# Changing a minibinder against a DUF5405 protein

The binder covers a mostly helical surface on its target, a DUF5405 domain-containing protein from Desulfitobacterium. Leucine, isoleucine and valine side chains make much of this surface hydrophobic, with lysines and arginines among them and a short loop between the helical stretches. All structures and outcomes here are computed rather than measured, and real binding may differ.

Target sequence: MRIDINEKYCITSDEYQYILNTKFVSNGKKTKGQEELKVVAYCSDLNHCLKELVKRQIRESDCISLRDVVKRIEEIRSEINRTINF

Starting binder, 83 residues: HHRIRFSDLSPRQQRLFRRVMDRVFDRLSGPGLHGKSKKELLKIAEEVIREIRKDLKKLRDPLLERFFEQNAIELREAARELN

This is the structural model for those sequences.
């Protein structure tokens, strides 16, 4: 199972765990232009995986206000809800 | 009073405010994040803001307290406009 969150992140899963991944496009000669995934975290449930996602995206953004933090969380939640609840 | 900018804070004050932002983040990203409504998220934010205000008074840093309260007011106003 795979859930694409945005351009940078996706969540994959098997029957035992959820995996938070980053996406990138390979520039290597053998894999040129192919999407590749890099594991960021192994999670026992989806909520843990989503918490890790939000935490990383907040640290990557240059939040300088409480509005920035809440806005970013709302954006991520909305994207996840569109993907999971549909 | 004029609006205080994040860049107006000293490096120490900026570090303290980043801890404030981390506390808000940690509270909002708890279990069930994807199932919470926007109204619930804002209610949780108000609760953590009250807790943080209490702690910030102990530092006796008027500029940081004013910046924090400005942020709290702006967040509350944004909540009314959105929903």
């Amino acid at each position: 199972m795979r859930i694409d969150i945005n351009e940078k992140y996706c969540i994959t899963s098997d029957e035992y765990q959820y995996i938070l991944n980053t996406k990138f496009v390979s520039n290597g000669k053998k894999t040129k232009g192919q999407e590749e995934l890099k594991v960021v975290a192994y999670c026992s449930d989806l909520n843990h995986c989503l918490k890790e996602l939000v935490k990383r995206q907040i640290r990557e953004s240059d939040c300088i206000s409480l509005r920035d933090v809440v806005k970013r969380i709302e954006e991520i939640r909305s994207e996840i809800n569109r993907t999971i609840n549909f | 009073h004029h609006r205080i900018r994040f860049s107006d804070l000293s490096p120490r004050q900026q570090r303290l405010f980043r801890r404030v932002m981390d506390r808000v983040f940690d509270r909002l990203s708890g279990p069930g994040l994807h199932g919470k409504s926007k109204k619930e998220l804002l209610k949780i934010a108000e609760e953590v803001i009250r807790e943080i205000r209490k702690d910030l008074k102990k530092l006796r840093d008027p500029l940081l307290e004013r910046f924090f309260e400005q942020n709290a007011i702006e967040l509350r106003e944004a909540a009314r406009e959105l929903n």

Each mutant is made from the template, meaning the best design so far, and compared with it. The starting binder is the first template.

## Phe6Arg and Leu28Val

Do Phe6Arg and Leu28Val together make a better binder than the template?

Result: No, the mutant is predicted to be poorer. In the template, Phe6 in a binder loop rests on target Ile64, and Leu28 in helix 1 rests on target Ile73. The mutant cannot be placed reliably on the target. Either change could cost hydrophobic contact, but their effects cannot be separated.

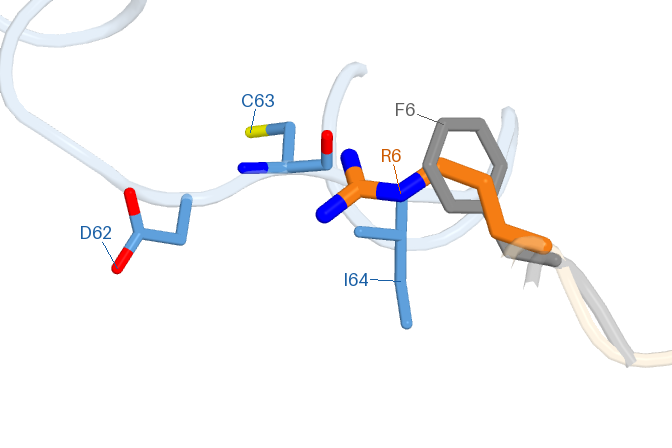
Phe6Arg overlaid on the template's pose, with the old side chain gray, the new one orange, and target Asp62, Cys63 and Ile64 blue. These views use one predicted model apiece and draw its polar contacts as dashes; the text follows the consensus of the predictions, so the two can differ.

## Glu74Lys

Could Glu74Lys give the binder a tighter hold?

Result: No, the modelled hold is looser. Binder Glu74, in helix 3, has a backbone hydrogen bond with target Arg67, whereas the lysine mutant has no dependable pose. A positive charge near that arginine may be repelled.

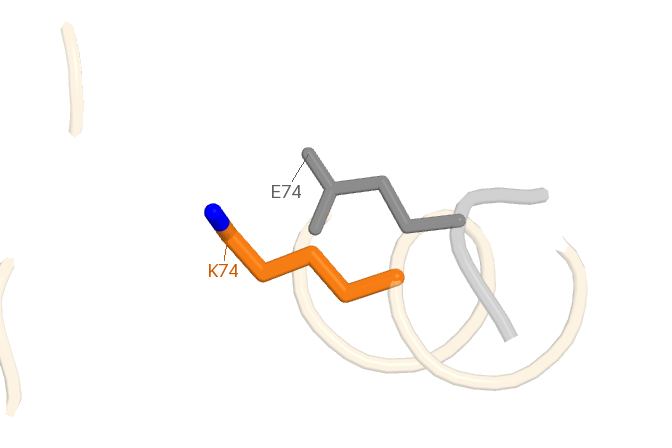
Glu74Lys, with no target residue close enough to be drawn.

## Phe67Met

Does Phe67Met enhance affinity over the template?

Result: No, predicted affinity falls. Binder Phe67, in helix 3, only grazes target Ile64, yet methionine leaves the binder's placement uncertain. So faint a contact does not explain the loss.

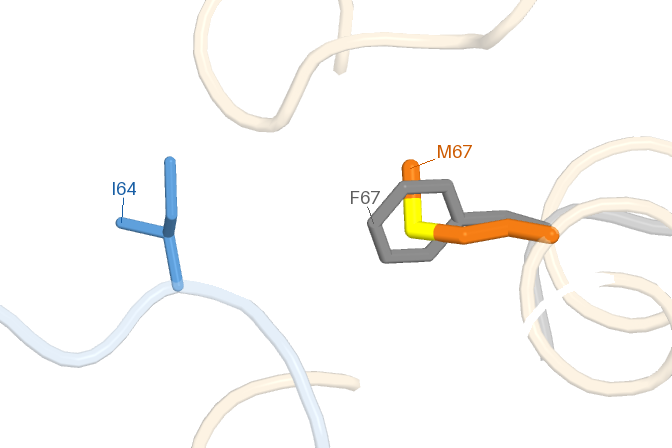
Phe67Met overlaid on the template's pose, with target Ile64.

## Arg18Asp

Is the Arg18Asp mutant a better binder?

Result: No, it is expected to be poorer. Arg18, in binder helix 1, makes marginal contact with target Cys63, and no clear arrangement emerges with aspartate. The cause may lie in the reversed charge or in aspartate's poor fit to helices.

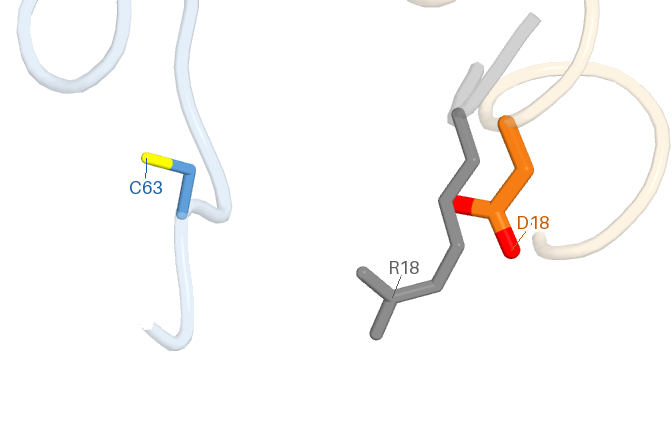
Arg18Asp overlaid on the template's pose, with target Cys63.

## His34Ser

Could His34Ser tighten the binder's hold?

Result: No, the computed hold stays similar, and the change is not kept. His34, in binder helix 1, lies against target Leu50, while the smaller serine just brushes target Arg77. Binder Leu33 takes over the contact with Leu50, which may compensate.

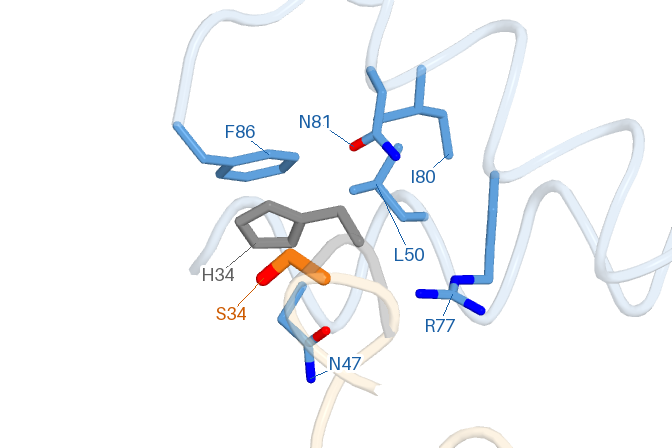
His34Ser, with target residues including Asn47, Leu50 and Arg77.

## Phe68Gln

Does Phe68Gln raise affinity?

Result: No, computed affinity is diminished. The ring of Phe68, in binder helix 3, sits against target Leu66, and the mutant has no trustworthy pose. Polar glutamine is probably a poor partner for that leucine.

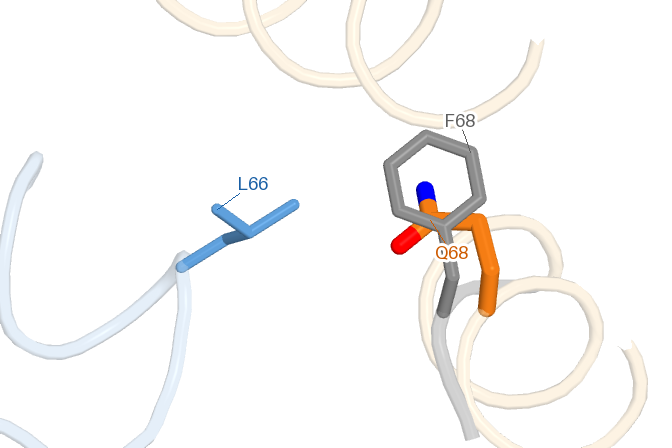
Phe68Gln overlaid on the template's pose, with target Leu66.

## Ser29Asp

Does Ser29Asp make a better binder?

Result: No, the prediction is for a poorer one. Ser29, in binder helix 1, hardly reaches target Lys51. Aspartate could in principle pair with lysine, but the complex becomes ill defined. A charge may be costly so close to hydrophobic target residues such as Ile73.

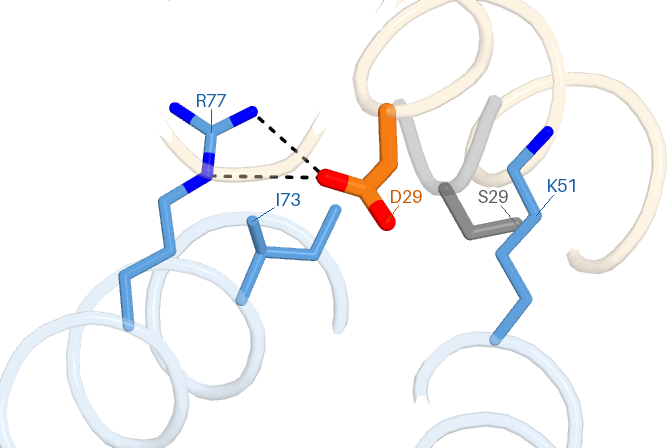
Ser29Asp, with target Lys51, Ile73 and Arg77.

## Phe17Leu and His34Asn

Could Phe17Leu with His34Asn give a tighter hold?

Result: No, a looser hold is predicted. In the template's helix 1, Phe17 covers target Ser65 and Leu66, and His34 meets target Leu50. The mutant's contacts are too uncertain to describe. Since position 34 tolerates serine, losing the Phe17 ring is the likelier cause, though neither change is tested alone.

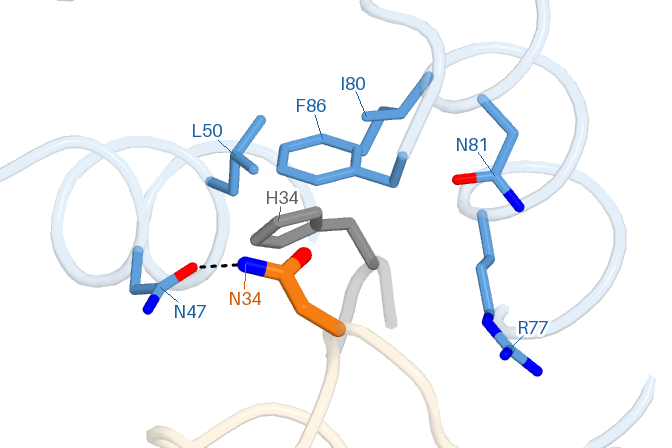
His34Asn, with target residues including Asn47, Leu50 and Phe86.

## Phe25Ala

Does the Phe25Ala mutant show enhanced affinity?

Result: Yes, predicted affinity is greatly enhanced, and this mutant becomes the template. Phe25, in binder helix 1, presses on target Val54, Lys55, Ile58 and Ile73, of which alanine keeps only Ile58. Elsewhere, however, binder Asp26 gains a salt bridge with target Lys51, binder Ser29 reaches target Val54, and binder Leu41 meets target Glu74. The bulky ring may have been holding its neighbours away from the surface, so a side chain with many contacts can still be a hindrance.

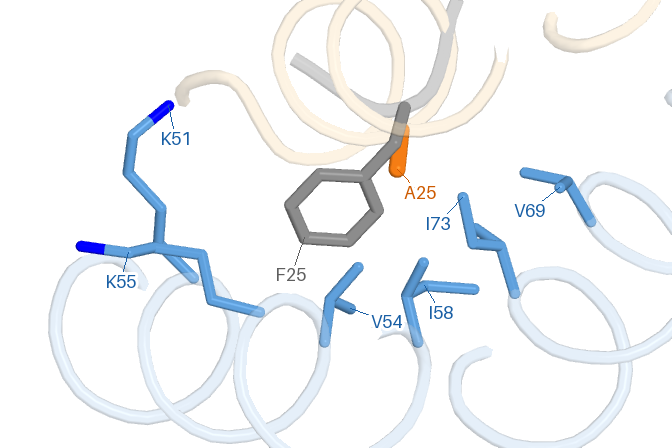
Phe25Ala, with target residues including Val54, Lys55, Ile58 and Ile73.

## Leu41Tyr

Is the Leu41Tyr mutant a better binder than the new template?

Result: No, they are predicted to be on par, so leucine stays. Leu41, in binder helix 2, leans on target Glu74, while tyrosine hydrogen bonds to target Glu74 and Arg77. Binder Asp26 also gains a salt bridge with target Lys55. Losses appear to offset the gains, among them the backbone hydrogen bond between binder Lys36 and target Arg77.

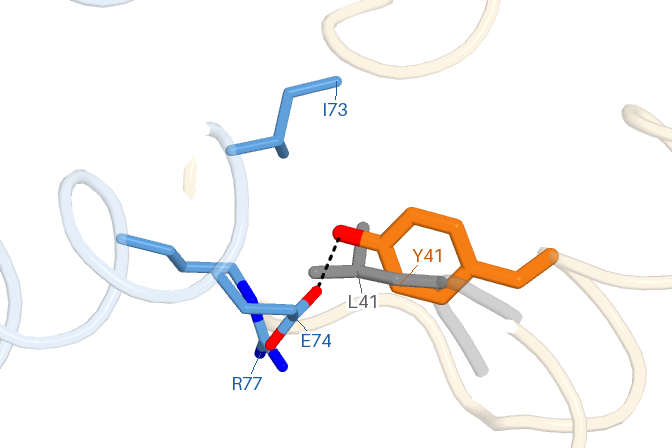
Leu41Tyr, with target Ile73, Glu74 and Arg77.

## Asn71Val

Could Asn71Val strengthen the hold?

Result: No, the modelled hold is far looser. Asn71, in binder helix 3, nestles against target Ser65 and Leu66 and hydrogen bonds to the Leu66 backbone. Valine's side chain cannot make that bond, which may be why no convincing pose appears.

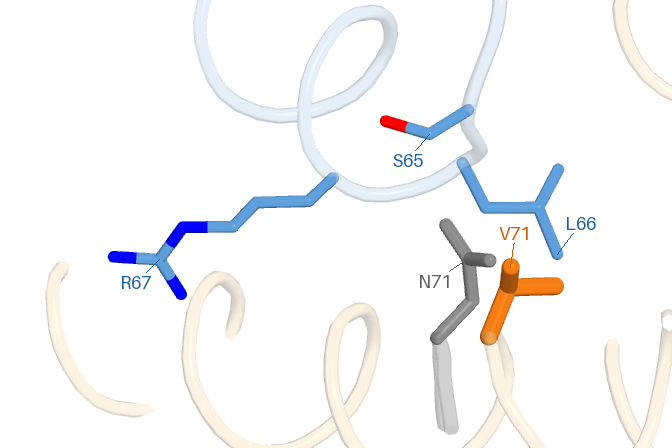
Asn71Val, with target Ser65, Leu66 and Arg67.

## Asn71His

Does Asn71His enhance affinity?

Result: No, affinity is expected to drop. Histidine still touches target Ser65 and Leu66, and binder His34 gains contact with target Phe86, but the hydrogen bond to the target backbone is gone. Packing alone seems not to replace it.

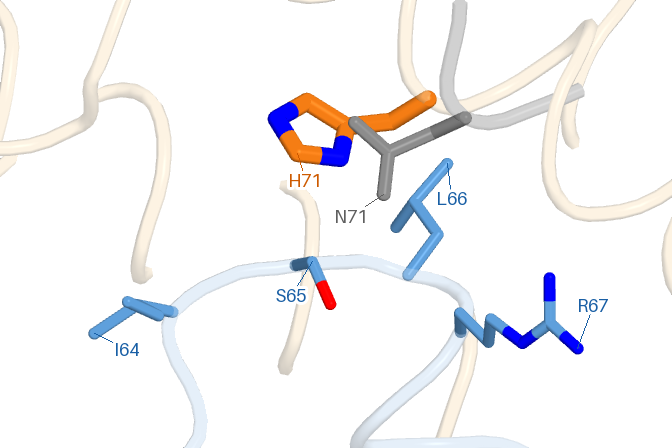
Asn71His, with target Ile64, Ser65, Leu66 and Arg67.

## Asn71Ala

Is the binder better with Asn71Ala?

Result: No, it is predicted to be far poorer. Alanine retains contact with target Leu66 but loses both target Ser65 and the hydrogen bond, and binder Leu41 parts from target Glu74. Together, the replacements at position 71 suggest that asparagine supplies both a close fit and a well-placed polar group.

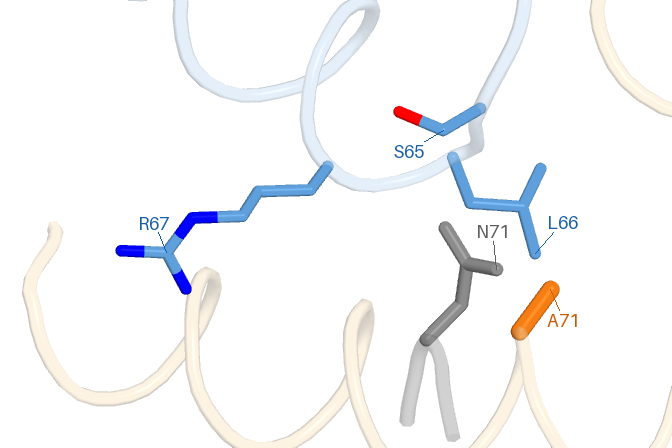
Asn71Ala, with target Ser65, Leu66 and Arg67.

## Ser29Arg

Could Ser29Arg give a tighter hold?

Result: No, the computed hold is much looser. Binder Ser29 sits against target Val54 in this template, and with arginine the binder has no well-defined position. A long, positive side chain probably suits neither that valine nor the nearby target Lys51 and Lys55.

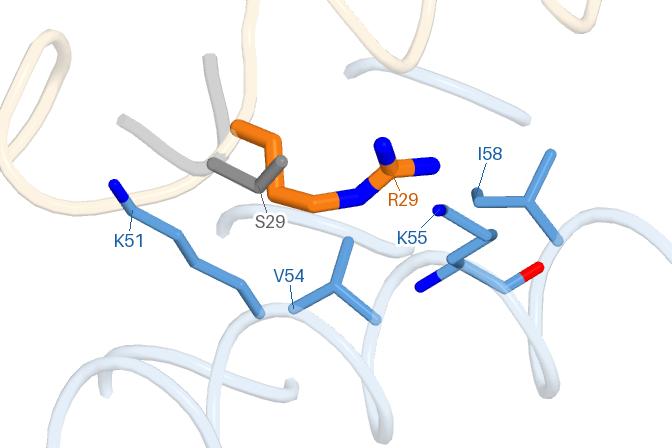
Ser29Arg, with target Lys51, Val54, Lys55 and Ile58.

## Ser29Ile and Gly30Met

Do Ser29Ile and Gly30Met together enhance affinity?

Result: Yes, predicted affinity rises, and both changes enter the template. In binder helix 1, Ile29 extends serine's contact with target Val54 to Lys51, Lys55 and Ile73. Met30 lies on target Asn47 and Lys51, where glycine has no steady partner. Binder Asp26 and Glu81 gain salt bridges with target Lys55 and Arg67 respectively, although some contacts fade, including that of binder Leu28 with target Ile73. Broader nonpolar packing plausibly helps, but neither change can be credited alone.

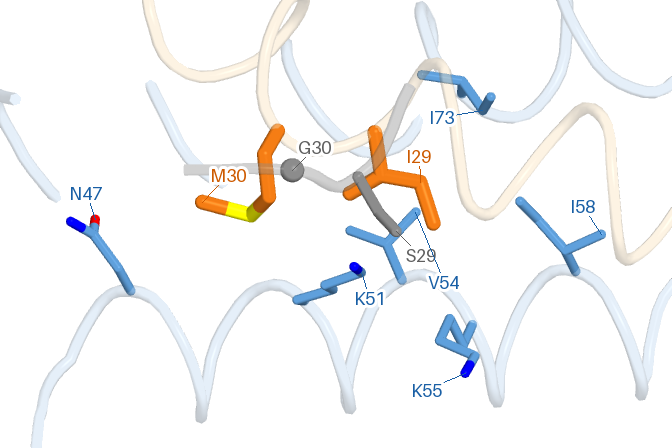
Ser29Ile and Gly30Met, with target residues including Asn47, Lys51, Val54 and Ile73.

## Leu28Trp

Does Leu28Trp make a better binder than this template?

Result: No, the two are modelled as about equal, and leucine remains. Binder Leu28 only skims target Val70 and Ile73, whereas tryptophan settles on both and hydrogen bonds to target Glu74. Meanwhile, binder Met30 leaves target Asn47 and Lys51, and binder Asp26 loses its salt bridge with that lysine, perhaps cancelling the benefit.

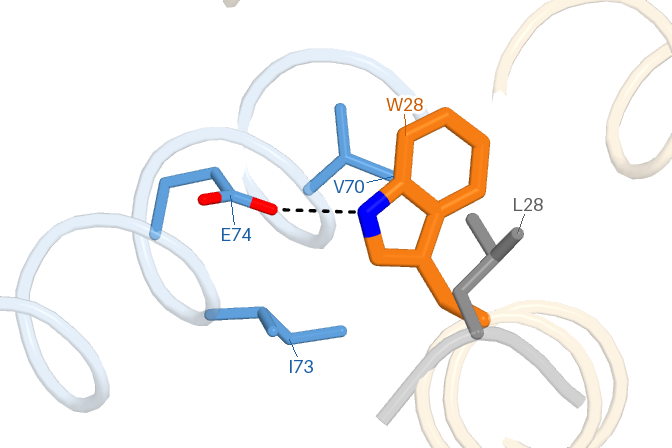
Leu28Trp, with target Val70, Ile73 and Glu74.

## Met30Leu

Could Met30Leu tighten the hold?

Result: No, the expected hold is similar, so methionine stays. Both side chains lie against target Asn47 and Lys51, suggesting that either nonpolar residue serves. A new hydrogen bond between binder His34 and target Asn47 brings no clear advantage.

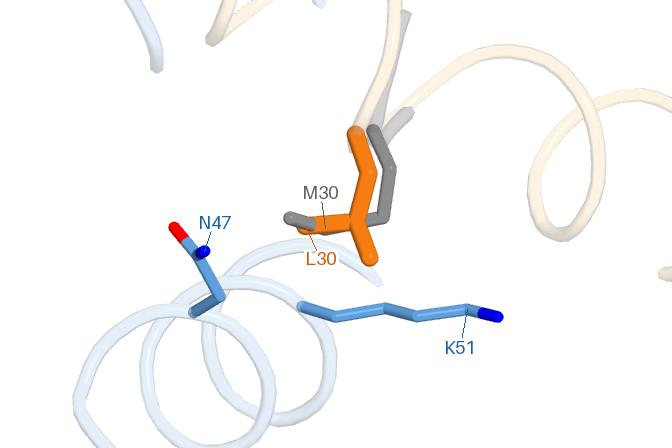
Met30Leu, with target Asn47 and Lys51.

## Gly32Ile

Does Gly32Ile enhance affinity over the template?

Result: Yes, computed affinity is enhanced, and the change is kept. Gly32, in binder helix 1, scarcely meets target Arg77. Isoleucine rests on target Ile73 and Arg77 and makes a backbone hydrogen bond with the arginine. Binder Met21 and Leu33 gain contact with target Leu66 and Ile80 respectively, while helix 3 gives up some packing. The new side chain probably fills space that glycine leaves empty.

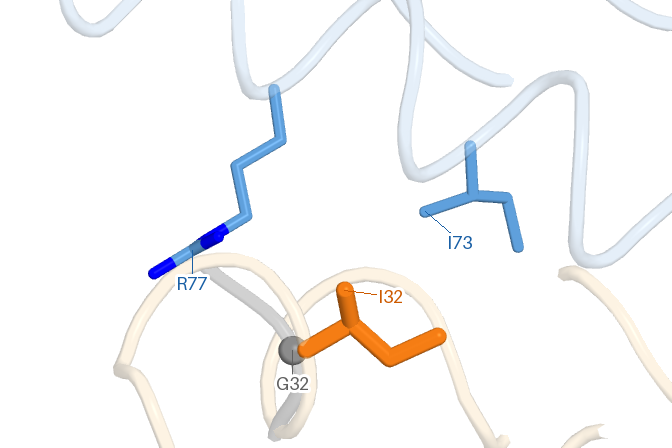
Gly32Ile, with target Ile73 and Arg77.

## Phe25Ala, Ser29Ile, Gly30Met and Gly32Ile combined

The best design overall carries these four changes, all in helix 1, and is predicted to bind far better than the starting binder. Its interface is modelled with confidence.

Final sequence: HHRIRFSDLSPRQQRLFRRVMDRVADRLIMPILHGKSKKELLKIAEEVIREIRKDLKKLRDPLLERFFEQNAIELREAARELN

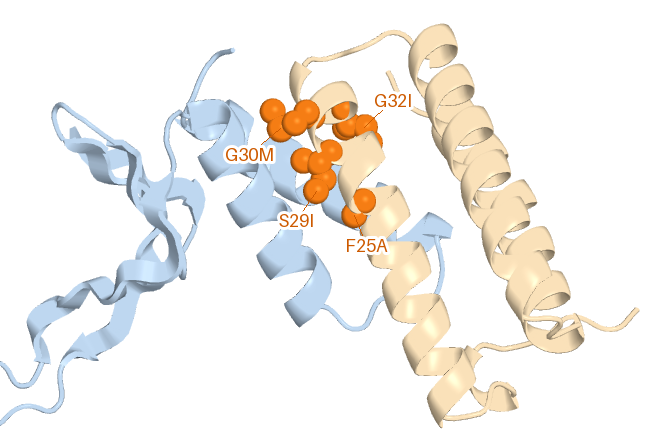
The whole final complex, with the target pale blue, the binder pale orange, and side chains that differ from the start as orange spheres.

## What does this target want from a binder?

The predictions favor nonpolar cover for the target's hydrophobic surface. Binder Phe6, Phe17, Met21, Val24 and Phe68 gather around target Ile64 to Leu66, although among these only Phe68 is tested alone. There, position 71 does best with asparagine, which hydrogen bonds to the backbone of target Leu66.

Along binder helix 1, the favored pattern is a small alanine at 25, isoleucine at 29 paired with methionine or leucine at 30, and isoleucine at 32. Acidic binder residues complement the target's positive charges: Asp22 pairs with target Arg59, Asp26 with target Lys51 and Lys55, and Glu77 and Glu81 with target Arg67. None of these pairs is tested directly.

Larger aromatic residues at binder positions 28 and 41 bring no predicted gain. The predictions argue against a bulky ring at 25, either charge at 29, reversed charges at 18 and 74, giving up the rings at 67 and 68, and losing the hydrogen bond at 71.